Researcher: The target is a DUF6883 domain-containing protein from a Gemmatimonadota bacterium.

Target sequence: MNRSEAYIADEKLTYLLHDESKNGLFVLLGYDDHNVEDLRRGLLVIVRTQPLTERIATEHGTKYIILGYIDTPSYGLFHLRTVWFVRQGETALRFVTAVPQRS

Starting antibody Fv, numbered sequentially along each chain: VH: QVQLQQSGAELVRPGTSVKMSCKAAGYAFKELPMGWIKQRPGHGLEWIGDIIPGTGETNYNEKFKVKATLTADTSSVTAYMQLSSLTSEDSAIYYCTRTIGDRINYWGQGTLVTVSA VL: DIVMTQSPSSLAMSVGQKVTLSCKSSQSLYNSKAKKDFLAWYQQKPGQSPKMLVYFASTRASGVPDRFIGSGSGTDFTLTISSVQAEDLADYFCQQSIRLPITFGAGTKLELK

Predicted structure:
């Protein structure tokens, strides 16, 4: 896997901000459509700089779990568990989701 | 906005159980820990534990691990705490709380439990 | 468990005075990954629920007046109220969240002189 090639599809950010099942977590943290690139940047810093916490092999590729803090607009530092995927035969980490990490 | 509405005061006998509720609104209930705090005059604030409603995962303060049971119902957006084998030491105000990161930034109004023979 | 020790236990004040509340922890509250001390201060007025004033030792919560100033690091922390007002009469608690179980100080009561 190649951390410098990690990427986040636009629809994943839309999901984090707007999906009804999320009940507005990232909106609560202060993100909206005007600053969504700050969210992208914070998540990319995590994947590019933080140690790997867990690696899970699957039939179609490998999941990587990486913990890190993001500096949020409304609540400052917030600990996230980020999930990334590398398809079998590829090197780029594709963002899957981010959820609160218990301390 | 954010609301944590707790159930009303309880007057109960020693040796019985009580179950109180905390109805949440206005935030990511499934994703964020719902905590519980005990307050007695002269004994300060004691953290009982928390629950992540979406997964049911709990952490308990060892002091309360047998005393308290934390549950949540995501369909009703309500967290519950049951206290068992009540004694006079359980007479207190109990708060539900919402935690953002490592900070308790919202508190319910409290549920008064009075254990009286 | 991390023991949180507050002093004084009570303090009488006049409006306009500067007051300083002390909180000491039995272990360091510094989280090296976050580069922050996981220490918070709460205000509790009579008959009300606690309200967060400060987190990360020195970051004021939203809507909290500038007169509330958190400082300190490691194991020694203070909450300063630069010019006390009548509505500041309350109990004040410090709280650590670096390690479970979360623990609180016993509180400092501010009273009117």
């Amino acid at each position: 896997m190649n951390r410098s090639e990690a990427y986040i599809a636009d629809e994943k950010l839309t999901y984090l901000l707007h999906d009804e099942s999320k009940n507005g977590l990232f909106v609560l943290l202060g993100y909206d459509d005007h600053n969504v690139e700050d969210l992208r940047r914070g998540l990319l810093v995590i994947v590019r700089t933080q140690p790997l916490t867990e690696r899970i092999a699957t039939e179609h590729g490998t999941k990587y779990i990486i913990l890190g803090y993001i500096d949020t607009p409304s609540y400052g530092l917030f600990h996230l568990r980020t999930v990334w995927f590398v398809r079998q035969g590829e090197t780029a980490l594709r963002f899957v989701t981010a959820v609160p990490q218990r301390s | 906005q954010v609301q944590l509405q707790q159930s009303g005061a309880e007057l109960v006998r020693p040796g019985t159980s009580v179950k109180m509720s905390c109805k949440a609104a206005g935030y990511a209930f499934k994703e964020l820990p719902m905590g519980w705090i005990k307050q007695r005059p002269g004994h300060g604030l004691e953290w009982i534990g928390d629950i992540i409603p979406g997964t049911g995962e709990t952490n308990y303060n060892e002091k309360f691990k047998v005393k308290a049971t934390l549950t949540a119902d995501t369909s009703s957006v309500t967290a519950y705490m049951q206290l068992s084998s009540l004694t006079s030491e359980d007479s207190a105000i109990y708060y539900c709380t919402r935690t953002i990161g490592d900070r308790i930034n919202y508190w319910g109004q409290g549920t008064l439990v009075t254990v009286s023979a | 468990d991390i023991v949180m020790t507050q002093s004084p236990s009570s303090l009488a004040m006049s409006v306009g005075q500067k007051v300083t509340l002390s909180c000491k922890s039995s272990q360091s509250l510094y989280n090296s990954k976050a580069k922050k001390d996981f220490l918070a201060w709460y205000q509790q007025k009579p008959g009300q629920s606690p309200k967060m004033l400060v987190y990360f030792a020195s970051t004021r919560a939203s809507g909290v007046p500038d007169r509330f100033i958190g400082s300190g690091s490691g194991t020694d922390f203070t909450l300063t109220i630069s010019s006390v007002q009548a509505e500041d009469l309350a109990d004040y608690f410090c709280q650590q969240s670096i390690r479970l179980p979360i623990t609180f100080g016993a509180g400092t009561k501010l009273e009117l002189k």

Modeller: Every structure and every effect on binding here is a computed prediction, not a measurement.

Researcher: What does heavy G101→L do in CDR-H3?

Modeller: It gives a poorer predicted binder. Glycine only grazes target F78, and the leucine variant has no reliable pose. A bulky side chain may not fit here.

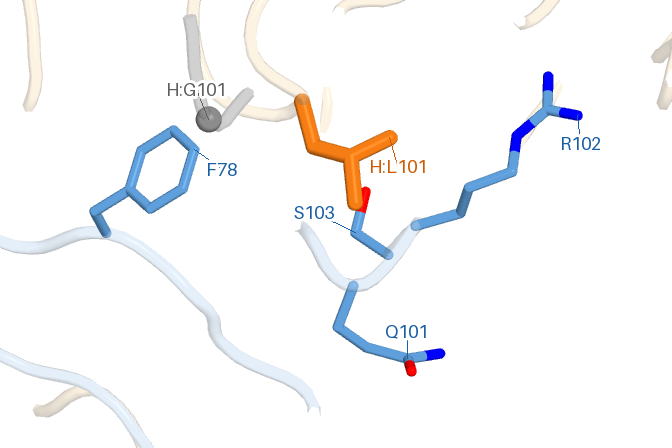
Heavy G101→L, overlaid on the earlier pose near target F78 and R102, with the old side chain gray, the new orange and target residues blue. Here and below, any dashes link polar atoms that lie close in one sampled model; some don't hold up in repeat predictions, and the text doesn't count them.

Researcher: And heavy E57→D + D102→E, in CDR-H2 and CDR-H3?

Modeller: The prediction is about level, so the template stays. Both keep their charge but change length. Heavy 57 loses its backbone hydrogen bond to target R102, and heavy 102 trades its bond to target S103 for faint contact with L77. Neither bond seems indispensable.

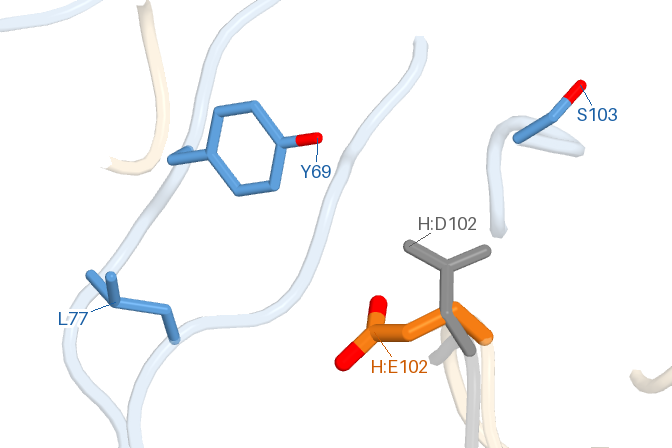
Heavy D102→E with target Y69, L77 and S103.

Researcher: What about light K33→L in CDR-L1?

Modeller: It comes out ahead in the prediction and becomes the template. Lysine hardly reaches target Y69, whereas leucine packs against it, plausibly because a nonpolar side chain suits an aromatic ring. Elsewhere, heavy Y27 meets target L28, and the heavy F29 and K30 backbones hydrogen-bond to target N23.

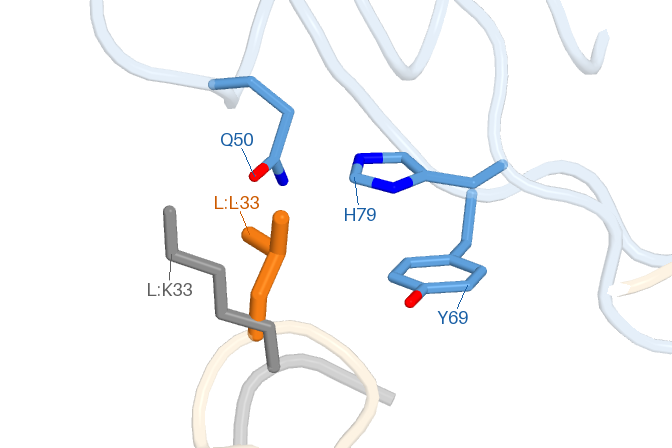
Light K33→L with target Q50, Y69 and H79.

Researcher: How does heavy E31→M fare in CDR-H1?

Modeller: The modelled interaction gets much stronger, and this is the new template. Glutamate rests against target L25, while methionine reaches K22, L25, V99 and P100. That largely nonpolar patch probably prefers a flexible hydrophobic chain to a charge. Heavy Y27 also gains target G24 and V27, and heavy A28 forms a backbone hydrogen bond with target N23, though heavy R98 loses its bond to target Y75.

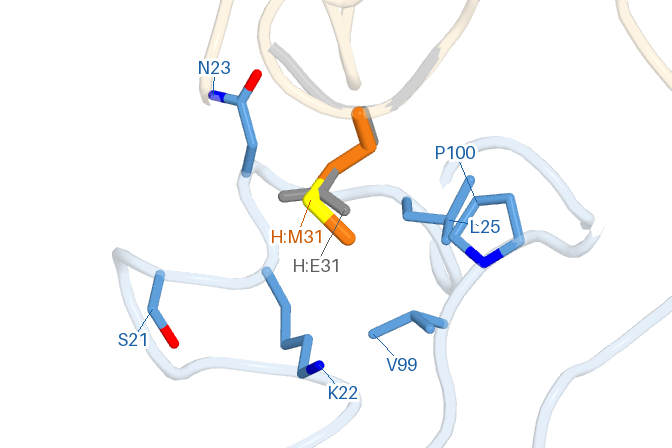
Heavy E31→M with target K22, L25, V99 and P100.

Researcher: And heavy A28→M, in the same loop?

Modeller: That falls far behind in the prediction. Alanine lies against target L25 and shares a backbone hydrogen bond with N23. Methionine loses both, and heavy M31 comes off L25 too. The extra bulk may displace the loop.

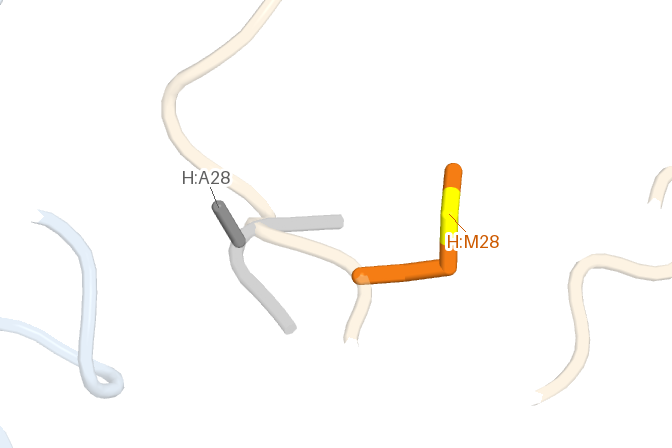
Heavy A28→M, the old binder overlaid on the new pose, with no target residue close enough to draw.

Researcher: What happens with heavy N59→L + R103→A?

Modeller: The pair makes a much poorer predicted binder, with no dependable pose. In the template, heavy N59 only skims target R102, while heavy R103 hydrogen-bonds to the target Y75 backbone. Alanine cannot supply that bond, a possible cause, but neither substitution is isolated.

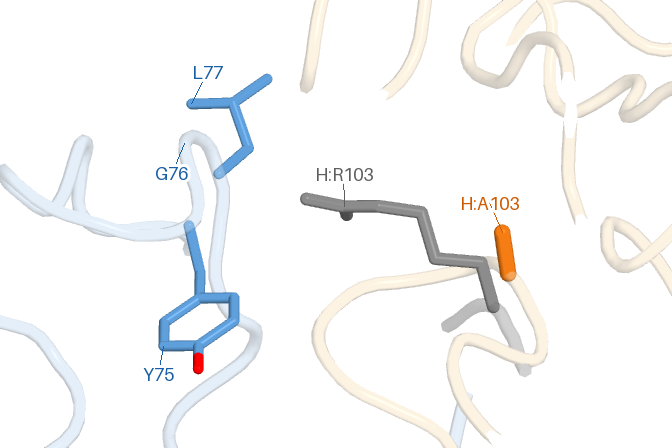
Heavy R103→A with target Y75, G76 and L77.

Researcher: And light A34→V in CDR-L1?

Modeller: The modelled interaction gets much weaker. Both residues sit against target Y69, so the local contact does not explain it. Farther away, heavy Y27 loses target G24 and V27, and heavy A28 its bond with N23. Branched valine may shift how the antibody sits.

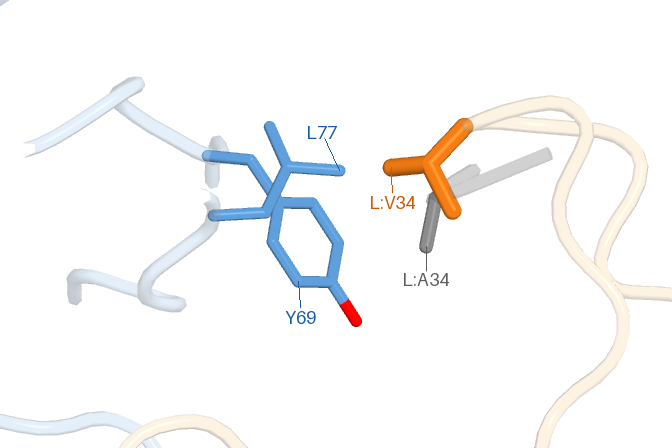
Light A34→V with target Y69 and L77.

Researcher: What about heavy I100→F + D102→T?

Modeller: It comes out far behind, with no trustworthy predicted pose. The template's isoleucine nestles against target Y75 and F78, and its aspartate bonds to S103. A larger ring might crowd those aromatics, or the lost charge might matter.

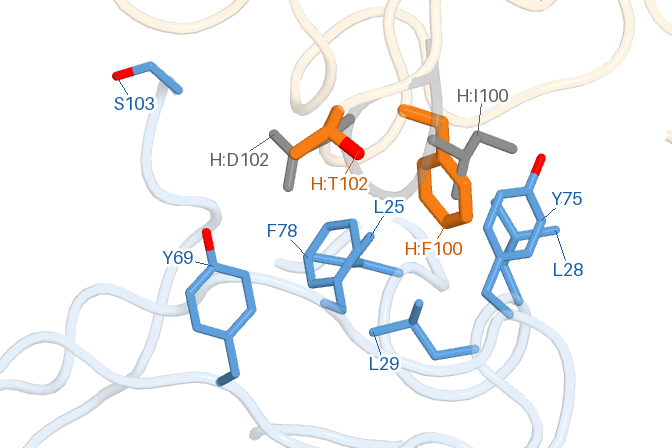
Heavy I100→F + D102→T with target Y75, F78 and S103.

Researcher: How does light F38→Q do in CDR-L1?

Modeller: It is a poorer predicted binder. Phenylalanine brushes target Y69 and S103, and glutamine only Y69. Such faint contacts explain little, though the ring may support neighbouring loops.

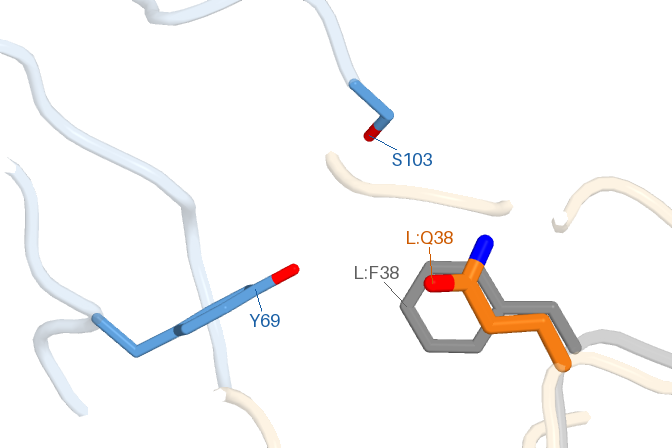
Light F38→Q with target Y69 and S103.

Researcher: And heavy D50→E + I100→D?

Modeller: The modelled interaction is far weaker, and the pose uncertain. Lengthening heavy D50 in CDR-H2 could strain its salt bridge with target R102, while heavy D100 would put a charge against target Y75 and F78. Either could be responsible.

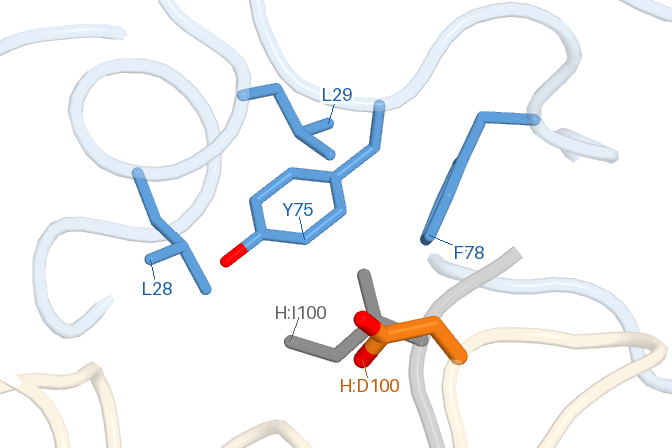
Heavy I100→D, overlaid on the earlier pose, with target L28, L29, Y75 and F78.

Researcher: What comes of heavy G101→S + light A34→L?

Modeller: A much poorer predicted binder, despite added contacts. Serine goes beyond glycine's faint touch, bonding to the target L77 backbone and packing against F78. Leucine keeps target Y69 and adds L77. Heavy Y106, however, loses its hydrogen bond to target Y75. Given the valine result, bulk at light 34 is a suspect.

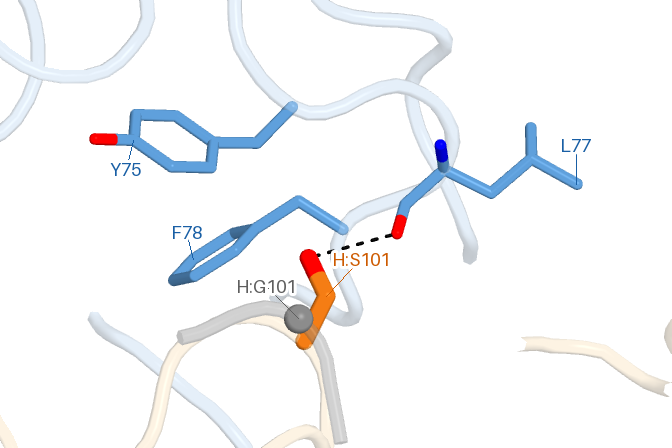
Heavy G101→S with target Y75, L77 and F78.

Researcher: And heavy D102→L alone?

Modeller: The prediction puts it far behind. Aspartate's bond to target S103 goes, leucine finds no lasting partner, and heavy Y27 and A28 lose contacts around target N23 to V27. Since glutamate is tolerated in an earlier round without that bond, the negative charge may matter more.

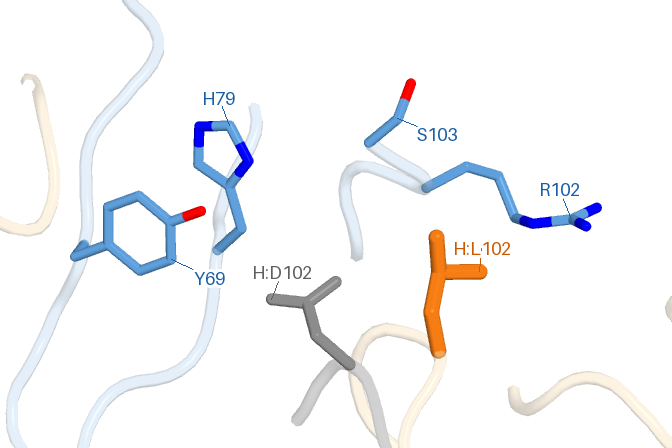
Heavy D102→L with target Y69, R102 and S103.

Researcher: What about heavy A28→G + G101→A?

Modeller: This is a better predicted binder, and both substitutions enter the template. Heavy G28 keeps the backbone bond with target N23 but gives up L25. Heavy A101 adds a faint touch of target Y75 to those of L77 and F78, while heavy I100 loses F78. These contacts do not account for the gain.

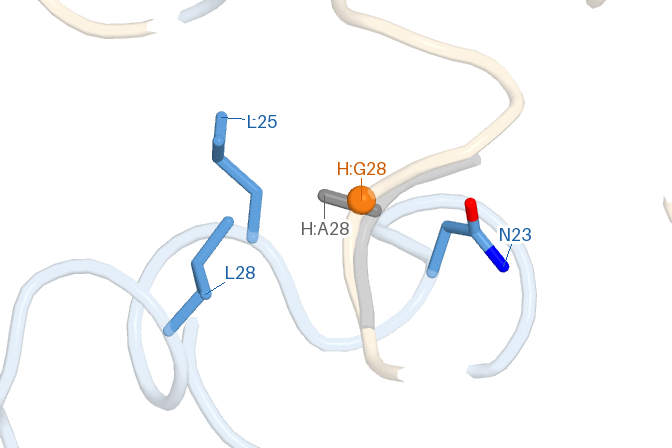
Heavy A28→G with target N23, L25 and L28.

Researcher: And heavy K30→A + A101→G?

Modeller: The modelled interaction hardly changes, and the template stays. Alanine keeps lysine's packing and backbone bond with target N23, so the long side chain looks dispensable. Restoring glycine returns heavy I100 to target F78 without evident cost, hinting that heavy G28 drives the previous gain.

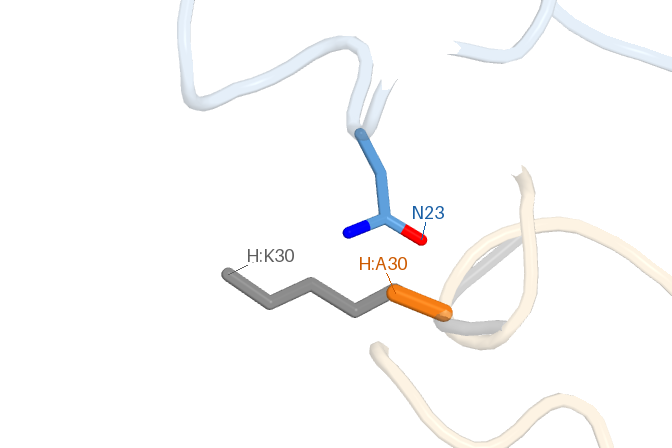
Heavy K30→A with target N23.

Researcher: How about heavy P33→S + light L33→G?

Modeller: It draws level in the prediction and is not kept. Serine hydrogen-bonds to target R102, which proline only grazes. Glycine gives up the packing against target Y69, and light N31 loses its bond there. Gain and loss may cancel.

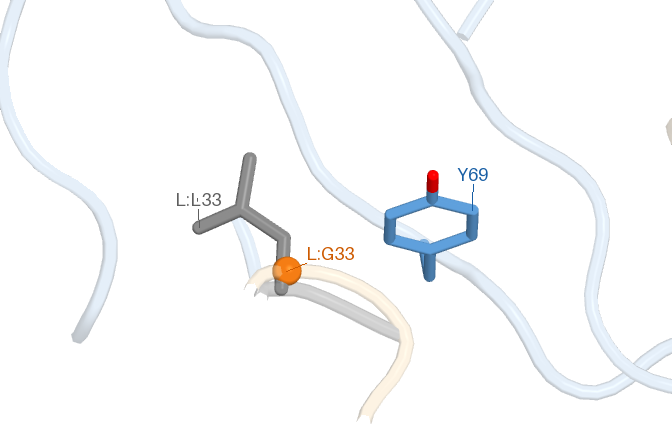
Light L33→G with target Y69.

Researcher: What does heavy L32→I do in CDR-H1?

Modeller: It makes a far poorer predicted binder, without a reliable pose. Leucine fits among target L25, F78 and P100. Isoleucine is similarly hydrophobic but branches nearer the backbone, so shape probably matters here.

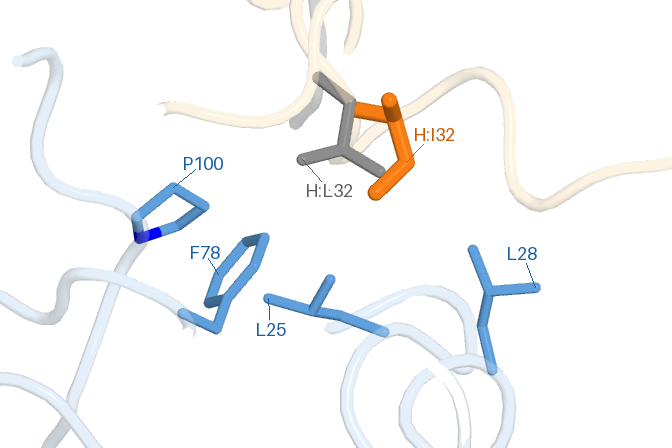
Heavy L32→I with target L25, L28, F78 and P100.

Researcher: And heavy I52→V in CDR-H2?

Modeller: Predicted binding is essentially unchanged, so the template stands. Neither residue keeps consistent contact with the target, which probably explains the tolerance.

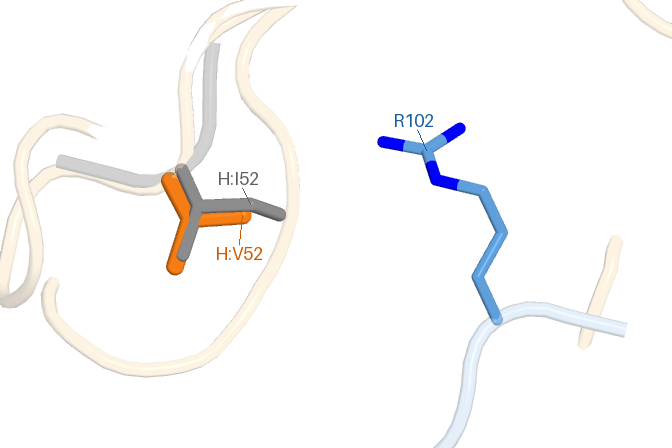
Heavy I52→V with target R102.

Researcher: What about heavy G28→L + R103→I?

Modeller: The modelled interaction weakens sharply. Leucine packs against target G24, L25 and L28, but the backbone bond with N23 goes, heavy K30 loses N23, and heavy L32 loses L25. Isoleucine drops arginine's bond to target Y75. Both echo earlier setbacks, so neither takes sole blame.

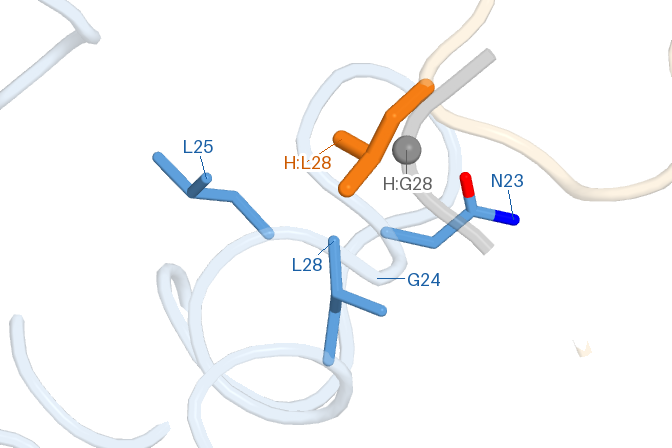
Heavy G28→L with target N23, G24, L25 and L28.

Researcher: Which design is best overall?

Modeller: The one carrying light K33→L and heavy E31→M + A28→G + G101→A. It is a far better predicted binder than the start, with a confidently modelled interface.

Its sequence: VH: QVQLQQSGAELVRPGTSVKMSCKAAGYGFKMLPMGWIKQRPGHGLEWIGDIIPGTGETNYNEKFKVKATLTADTSSVTAYMQLSSLTSEDSAIYYCTRTIADRINYWGQGTLVTVSA VL: DIVMTQSPSSLAMSVGQKVTLSCKSSQSLYNSLAKKDFLAWYQQKPGQSPKMLVYFASTRASGVPDRFIGSGSGTDFTLTISSVQAEDLADYFCQQSIRLPITFGAGTKLELK

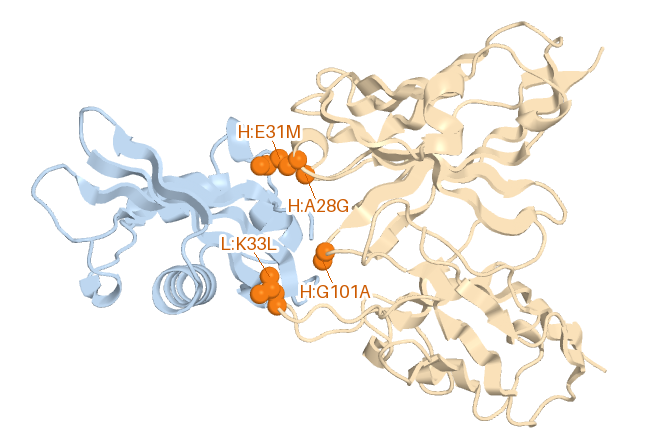
The final complex, target pale blue and binder pale orange, with side chains that differ from the start as orange spheres.

Researcher: What does this target want from a binder?

Modeller: The predictions favor a CDR-H1 whose backbone bonds to target N23, with a tiny residue at heavy 28, and methionine at heavy 31 and leucine at heavy 32 covering the nonpolar patch around target L25 and P100. In CDR-H3, they favor glycine or alanine at heavy 101 and an acid at heavy 102. Heavy I100 and R103 against target Y75, and heavy D50 paired with target R102, look worth keeping, though they change only in pairs. Around target Y69, they favor leucine at light 33, alanine at light 34 and phenylalanine at light 38.

They disfavor bulk at heavy 28, heavy 101 and light 34, isoleucine at heavy 32, and removing the charge at heavy 102. Added contacts can accompany a weaker predicted binder when existing ones are lost.